# Nanobody variants against an ANTAR domain protein

The target is an ANTAR domain-containing protein from Streptomyces hirsutus.

Target sequence: MGCAAGPAVDRARGLLMAAHGCDSDTAWLILREASRLSGAPLRTVAAAVTTDADRAGPRPPEEVRKALVTALAHHLRPPRAGTDPKGADPGTPHR

Starting nanobody, numbered sequentially like the target: DVQLVESGGGLVQPGGSLRLSCAASESISSIYLIAWYRQGPGEQRELVAVILDTGGTMYADSVKGRFTISRDNAKNMVYLLMSNLRPEDTAVYYCNRLFYTPWGQGTQVTVSS

None of these binders was made or assayed, so every structure and binding effect is a prediction.

## Y100F

Problem: Would the Y100F variant be expected to bind less well than the template, the best design so far (here the starting nanobody)?

Solution: Yes, weaker binding is predicted. In the binder's CDR3, tyrosine and phenylalanine alike only graze target A19, so the contacts do not explain why removing the hydroxyl hurts. The template keeps Y100.

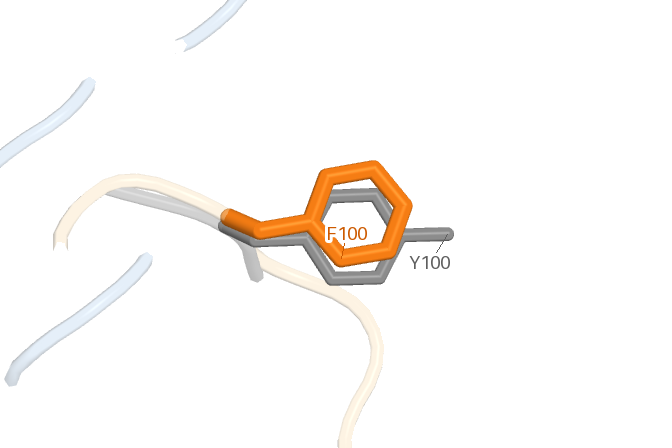
Y100F, with the old side chain gray and the new one orange; target residues would be blue, but none is near enough to draw. The close-ups each come from a single predicted structure, whose polar contacts are dashed; the discussion ignores those that don't recur across predictions.

## L98T

Problem: Weaker or stronger: the predicted binding with L98T?

Solution: Weaker. This CDR3 position keeps its backbone hydrogen bond to target H20 but stops packing against target L72. Threonine is probably too short and polar to replace leucine on that hydrophobic surface, and L98 stays.

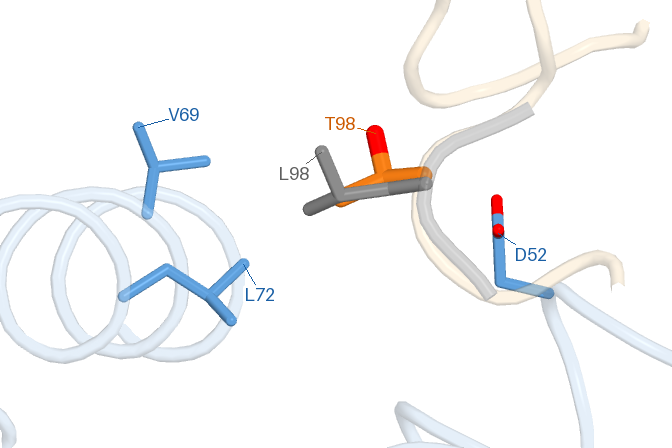
L98T beside target D52, V69 and L72.

## D53E/Y100G

Problem: Is D53E/Y100G a predicted upgrade over the template for binding?

Solution: Yes, it's an upgrade. In CDR2, E53 preserves the salt bridges to target R59 and R65, while G100 brushes target A19 and now D52. Binder Y32 and L98 gain backbone hydrogen bonds to target R65 and D52, respectively, and binder F99 reaches target H20. Packing fades between binder L33 and target R65, and between binder T101 and target A18.

A longer acid or a more flexible CDR3 may let the loops settle better, but their contributions cannot be separated. Both mutations enter the template.

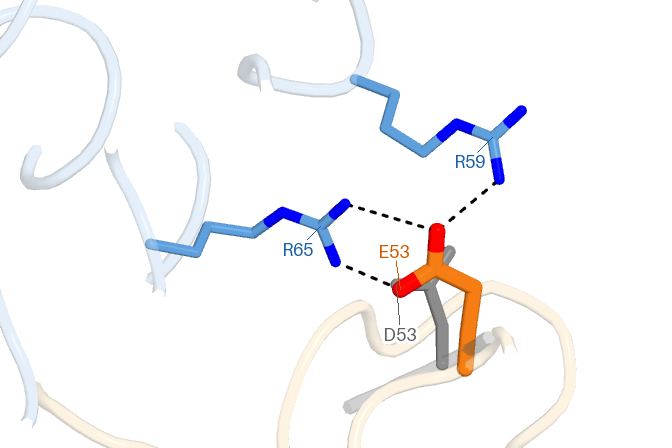
D53E with target R59 and R65.

## S27G/R97M

Problem: Would S27G/R97M be expected to weaken binding?

Solution: Yes, a loss is predicted. CDR1 position 27 has no stable target contact either way. In CDR3, M97 still lies against target R55 and removes a clash of like charges, but it cannot make arginine's hydrogen bonds to the backbone of target D52 and A53. Binder F99 also loses target H20. Those bonds may outweigh the repulsion, although glycine could contribute by loosening CDR1. Neither mutation is kept.

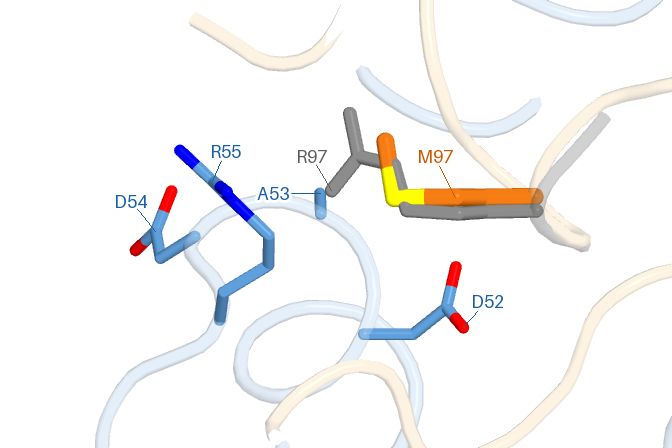
R97M near target D52, A53, D54 and R55.

## L98E/G100F

Problem: Weaker or stronger: the modelled binding with L98E/G100F?

Solution: Much weaker, with no reliable bound arrangement. In the template, binder L98 nestles against target L68, V69 and L72, where burying a carboxylate would probably be costly. F100 also puts bulk back where glycine barely met the target. Either could contribute, and the template stands.

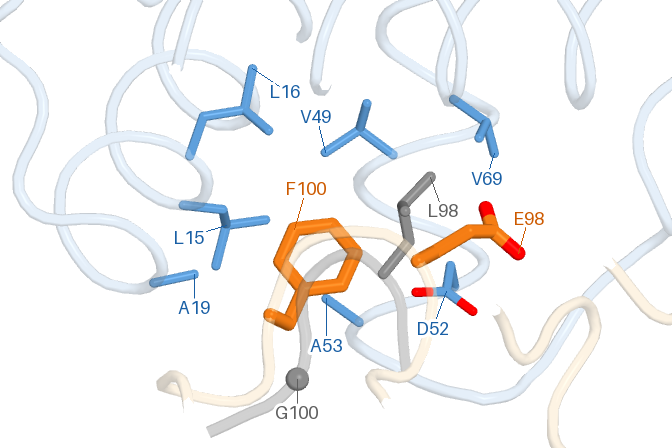
L98E/G100F amid target L15, L16, A19, V49, D52, A53 and V69.

## E26M/E53L

Problem: Is E26M/E53L expected to be a binding upgrade?

Solution: No, it's a large downgrade, and the complex cannot be modelled with confidence. In the template, E26 in CDR1 pairs with target R55, and E53 with target R59 and R65. Hydrophobic replacements cannot form these salt bridges, a likely cause of the decline. Both glutamates stay.

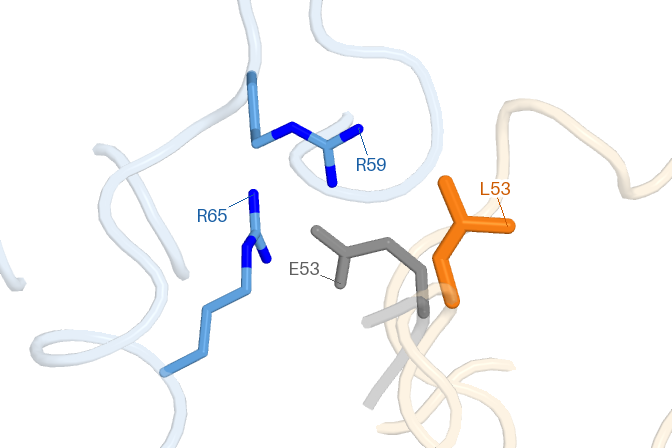
E53L facing target R59 and R65.

## L33I/L52W

Problem: Would L33I/L52W be expected to bind less well than the template?

Solution: Yes, weaker binding is predicted. In CDR1, I33 packs against target R65, which leucine only skimmed. In CDR2, W52 retains leucine's contact with target K66 but not E62. Binder Y32 and L98 lose their backbone bonds to target R65 and D52, and binder F99 leaves target H20. The branched isoleucine or bulky tryptophan may shift the neighboring loops. The pair is dropped.

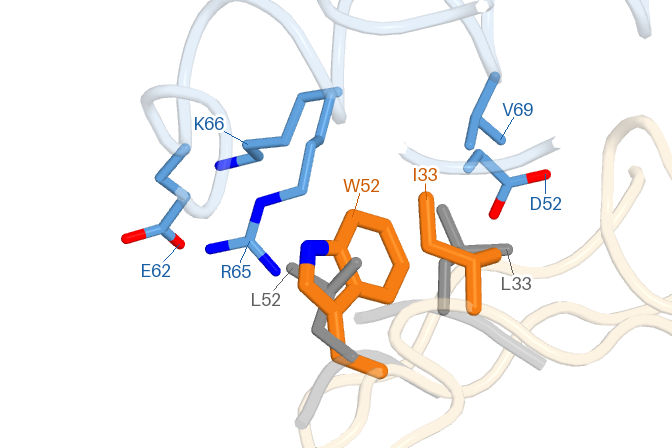
L52W/L33I with target D52, E62, R65, K66 and V69.

## L98F

Problem: Weaker or stronger: the computed binding with L98F?

Solution: Much weaker. The ring packs against target H20, V69 and L72, but leucine's contact with target L68 and backbone bond to target D52 disappear. Binder L33 gains packing on target R65, while binder Y32 loses target T51 and its backbone bond to R65. Together with L98T, this suggests that the site selects for leucine's size and shape as well as hydrophobicity. L98 remains.

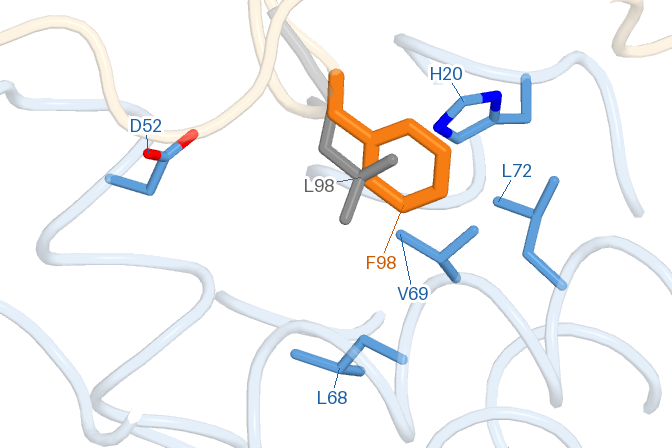
L98F among target H20, D52, L68, V69 and L72.

## S27L/F99P

Problem: Is S27L/F99P a predicted upgrade for binding?

Solution: No, it's a steep downgrade, with no dependable docking. Binder S27 has no lasting target contact, but F99 in CDR3 touches target L16, H20, V49, D52, L68 and L72 and makes a backbone hydrogen bond to D52. Proline lacks an amide hydrogen and restricts the backbone, so it may disrupt that bond or the loop's shape. S27L could also contribute, and neither is retained.

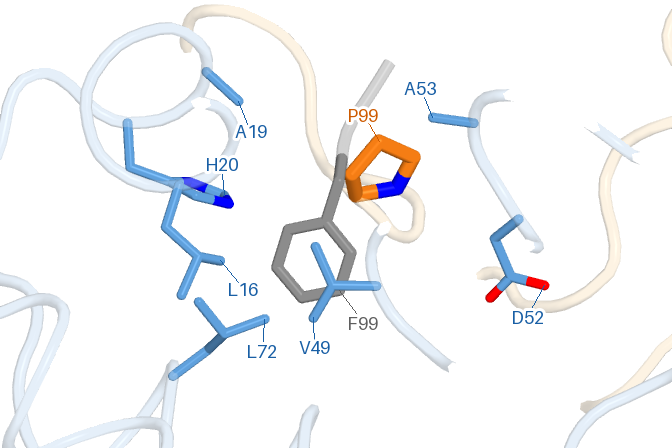
F99P with target L16, A19, H20, V49, D52, A53 and L72.

## L33S/E53S

Problem: Would poorer binding be expected from L33S/E53S?

Solution: Yes, far poorer binding is predicted. Binder S33 gains hydrogen bonds to target D52 and R65, and binder T54 gains one to target E62. However, S53 hardly reaches target R59 and R65, and binder L98 and F99 both lose their backbone bonds to target D52. The new polar contacts apparently cannot repay the lost salt bridges and CDR3 anchoring. The template is unchanged.

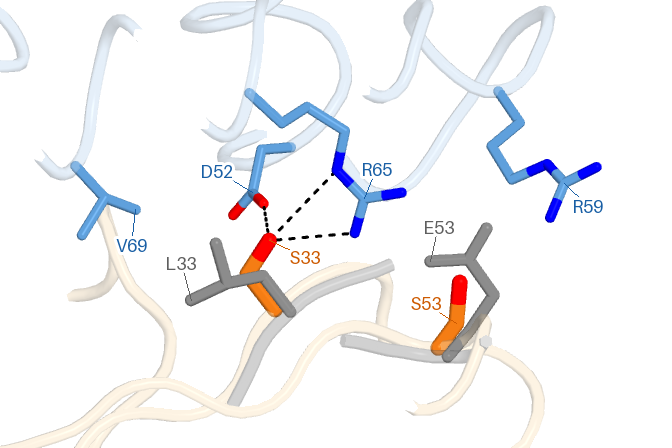
E53S/L33S beside target D52, R59, R65 and V69.

## Y32L/V50L

Problem: Weaker or stronger: the predicted binding with Y32L/V50L?

Solution: Far weaker, and no convincing complex emerges. In the template's CDR1, Y32 rests against target T51, R59 and P60 and hydrogen bonds to the backbone of target G57. Leucine offers neither the flat ring nor the hydroxyl. In CDR2, enlarging V50 might also crowd its partner, target V69. Both original residues stay.

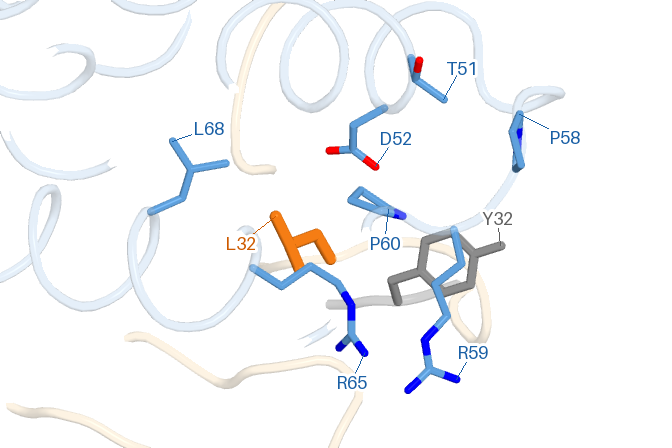
Y32L near target T51, D52, P58, R59, P60, R65 and L68.

## E26Q/L33Y

Problem: Is E26Q/L33Y modelled as a binding upgrade?

Solution: No, it's a large downgrade. Neutral Q26 gives up the salt bridge to target R55. Binder Y33 packs against target D52 and R65, but binder Y32 loses its backbone bond to R65, and binder L98 loses both its bond to D52 and its packing on target V69. Lost charge pairing, crowding by the ring, or both may be responsible. The variant is set aside.

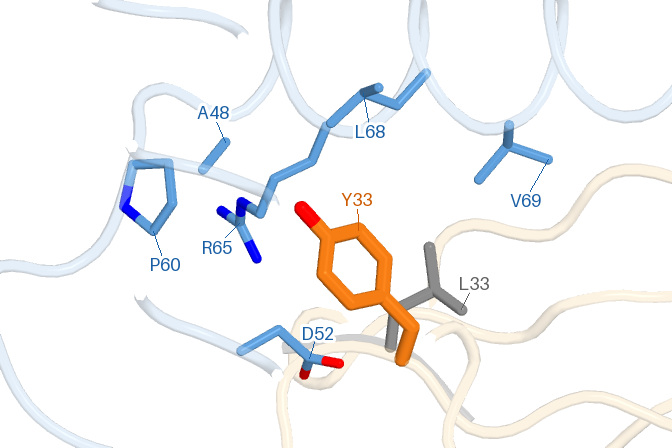
L33Y with target A48, D52, P60, R65, L68 and V69.

## L33S/T54S

Problem: Would L33S/T54S be expected to bind less well than the template?

Solution: Yes, weaker binding is predicted. Binder S33 hydrogen bonds to target D52, and S54 in CDR2 bonds to target E62, which threonine only brushed. Yet binder Y32 and L98 again lose their backbone bonds to target R65 and D52. The decline is milder than with L33S/E53S, consistent with the value of binder E53. Neither serine is kept.

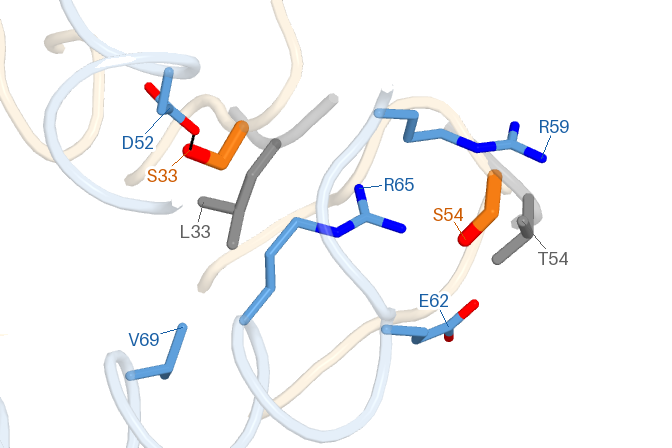
L33S/T54S near target D52, R59, E62, R65 and V69.

## F99L/T101K

Problem: Weaker or stronger: the expected binding with F99L/T101K?

Solution: Much weaker. Binder L99 keeps target L16, V49 and D52, including the backbone bond, but loses H20, L68 and L72. In CDR3, K101 finds no stable partner, whereas threonine lay against target A19. Binder Y32 also loses its backbone bond to target R65. The paired mutations leave the cause unresolved, so the smaller side chain at 99 need not be at fault. The template stands.

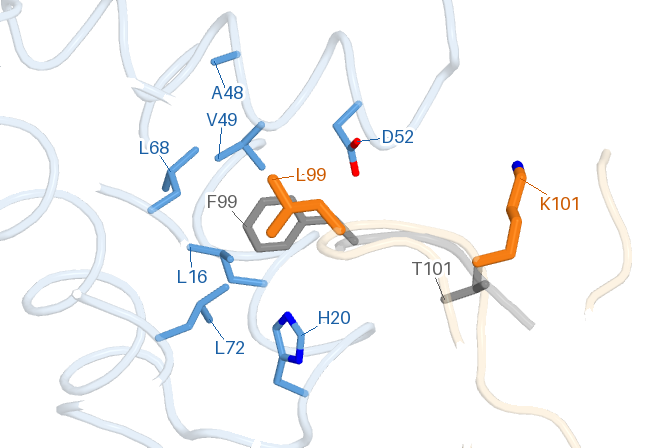
F99L/T101K with target L16, H20, A48, V49, D52, L68 and L72.

## F99A

Problem: Is F99A a predicted upgrade over the template for binding?

Solution: Yes, it's an upgrade. Alanine gives up all the ring's packing but keeps the backbone hydrogen bond to target D52. Binder L98 trades packing on target V69 for packing on D52. The contacts alone do not explain the gain; perhaps a small side chain lets CDR3 seat with less strain, without proline's backbone restrictions. F99A joins the template.

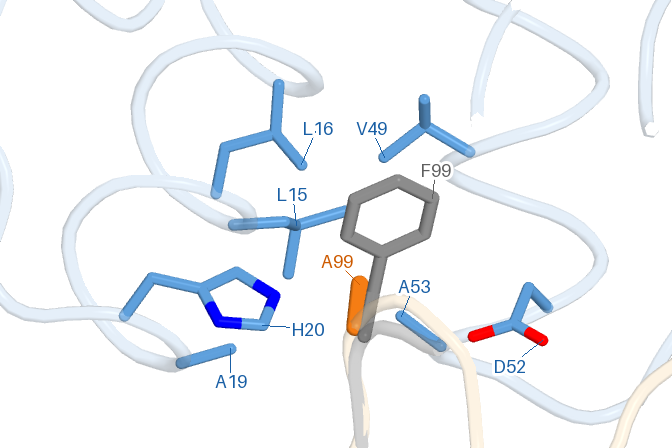
F99A amid target L15, L16, A19, H20, V49, D52 and A53.

## G100T/T101S

Problem: Would G100T/T101S be expected to reduce binding?

Solution: Yes, a reduction is predicted. Binder T100, like glycine, only skims target A19 and D52. Binder S101 loosens the packing that threonine now makes on target A18 and A19, and binder R97 loses its bond to the backbone of target A53. A stiffer loop or the missing methyl group could account for this. Neither mutation is adopted.

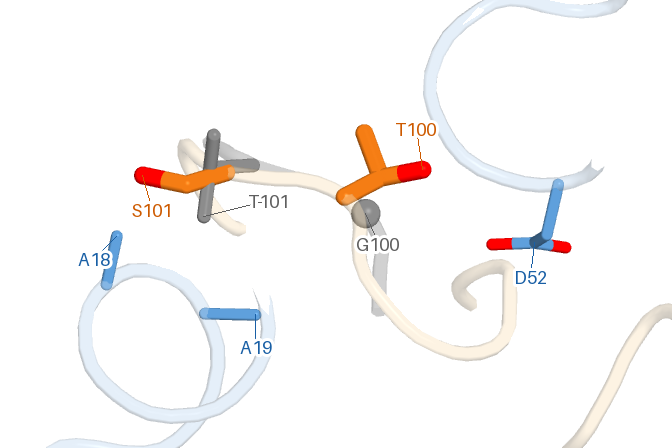
G100T/T101S beside target A18, A19 and D52.

## L33Q/L52F

Problem: Weaker or stronger: the predicted binding with L33Q/L52F?

Solution: Stronger. Binder Q33 hydrogen bonds to target D52 and R65, both of which leucine barely reached. Binder F52 packs against target R65 and V69 in place of E62 and K66. Binder Y32 exchanges packing on R65 for a bond to the backbone of target R59, binder L98 regains target V69, and binder A99 meets target A53.

Unlike the serine variants, this one adds polar contacts while preserving the backbone bonds nearby, perhaps thanks to glutamine's reach. Neither mutation can be credited alone, and both enter the template.

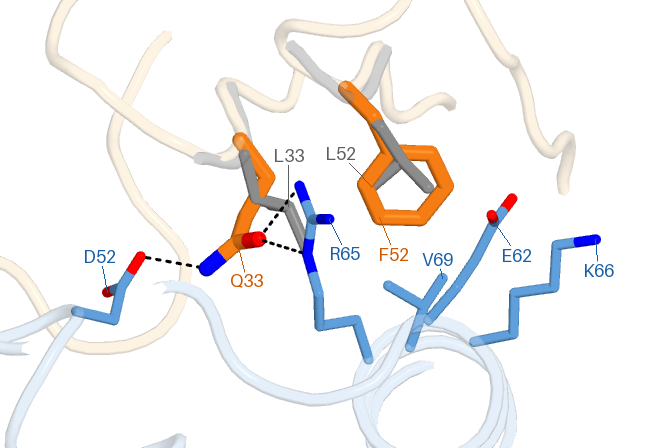
L52F/L33Q with target D52, E62, R65, K66 and V69.

## What the target wants

The best design carries L33Q/L52F/D53E/F99A/Y100G. It has a confidently modelled interface and is predicted to bind far better than the starting nanobody.

Final sequence: DVQLVESGGGLVQPGGSLRLSCAASESISSIYQIAWYRQGPGEQRELVAVIFETGGTMYADSVKGRFTISRDNAKNMVYLLMSNLRPEDTAVYYCNRLAGTPWGQGTQVTVSS

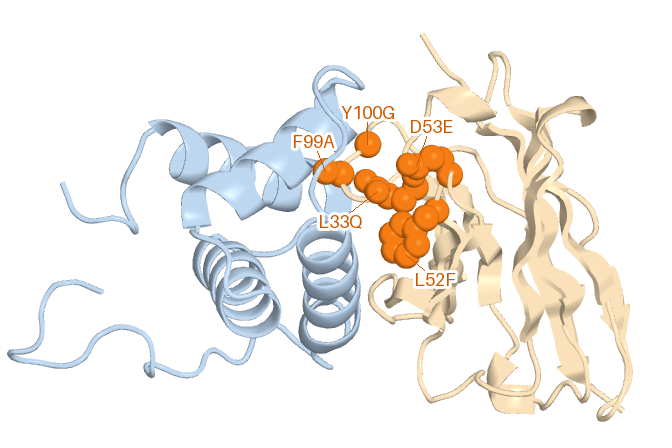
The whole final complex, with the target pale blue, the binder pale orange and side chains that differ from the start as orange spheres.

The predictions favor acids facing the target's arginines: binder E26 for R55, and binder E53 for R59 and R65. They favor tyrosine at binder 32 against the target loop from G57 to P60. Glutamine at binder 33, bonding to target D52 and R65, does well together with phenylalanine at 52, lying against target R65 and V69.

In CDR3, they favor R97 for bonding to the target backbone and L98 for the hydrophobic patch of target L68, V69 and L72. Small residues follow at binder 99 and 100, then threonine at 101 against target A19. The backbone bonds from this loop to target H20 and D52 appear worth protecting.

The predictions disfavor shortening or enlarging binder L98. With less certainty, since these mutations came in pairs, they also disfavor neutralizing binder E26 or E53, a charge at 98, proline at 99, lysine at 101, and the largest rings at 33 and 52. Added contacts tend to bring no predicted gain when the existing salt bridges or backbone bonds are lost with them.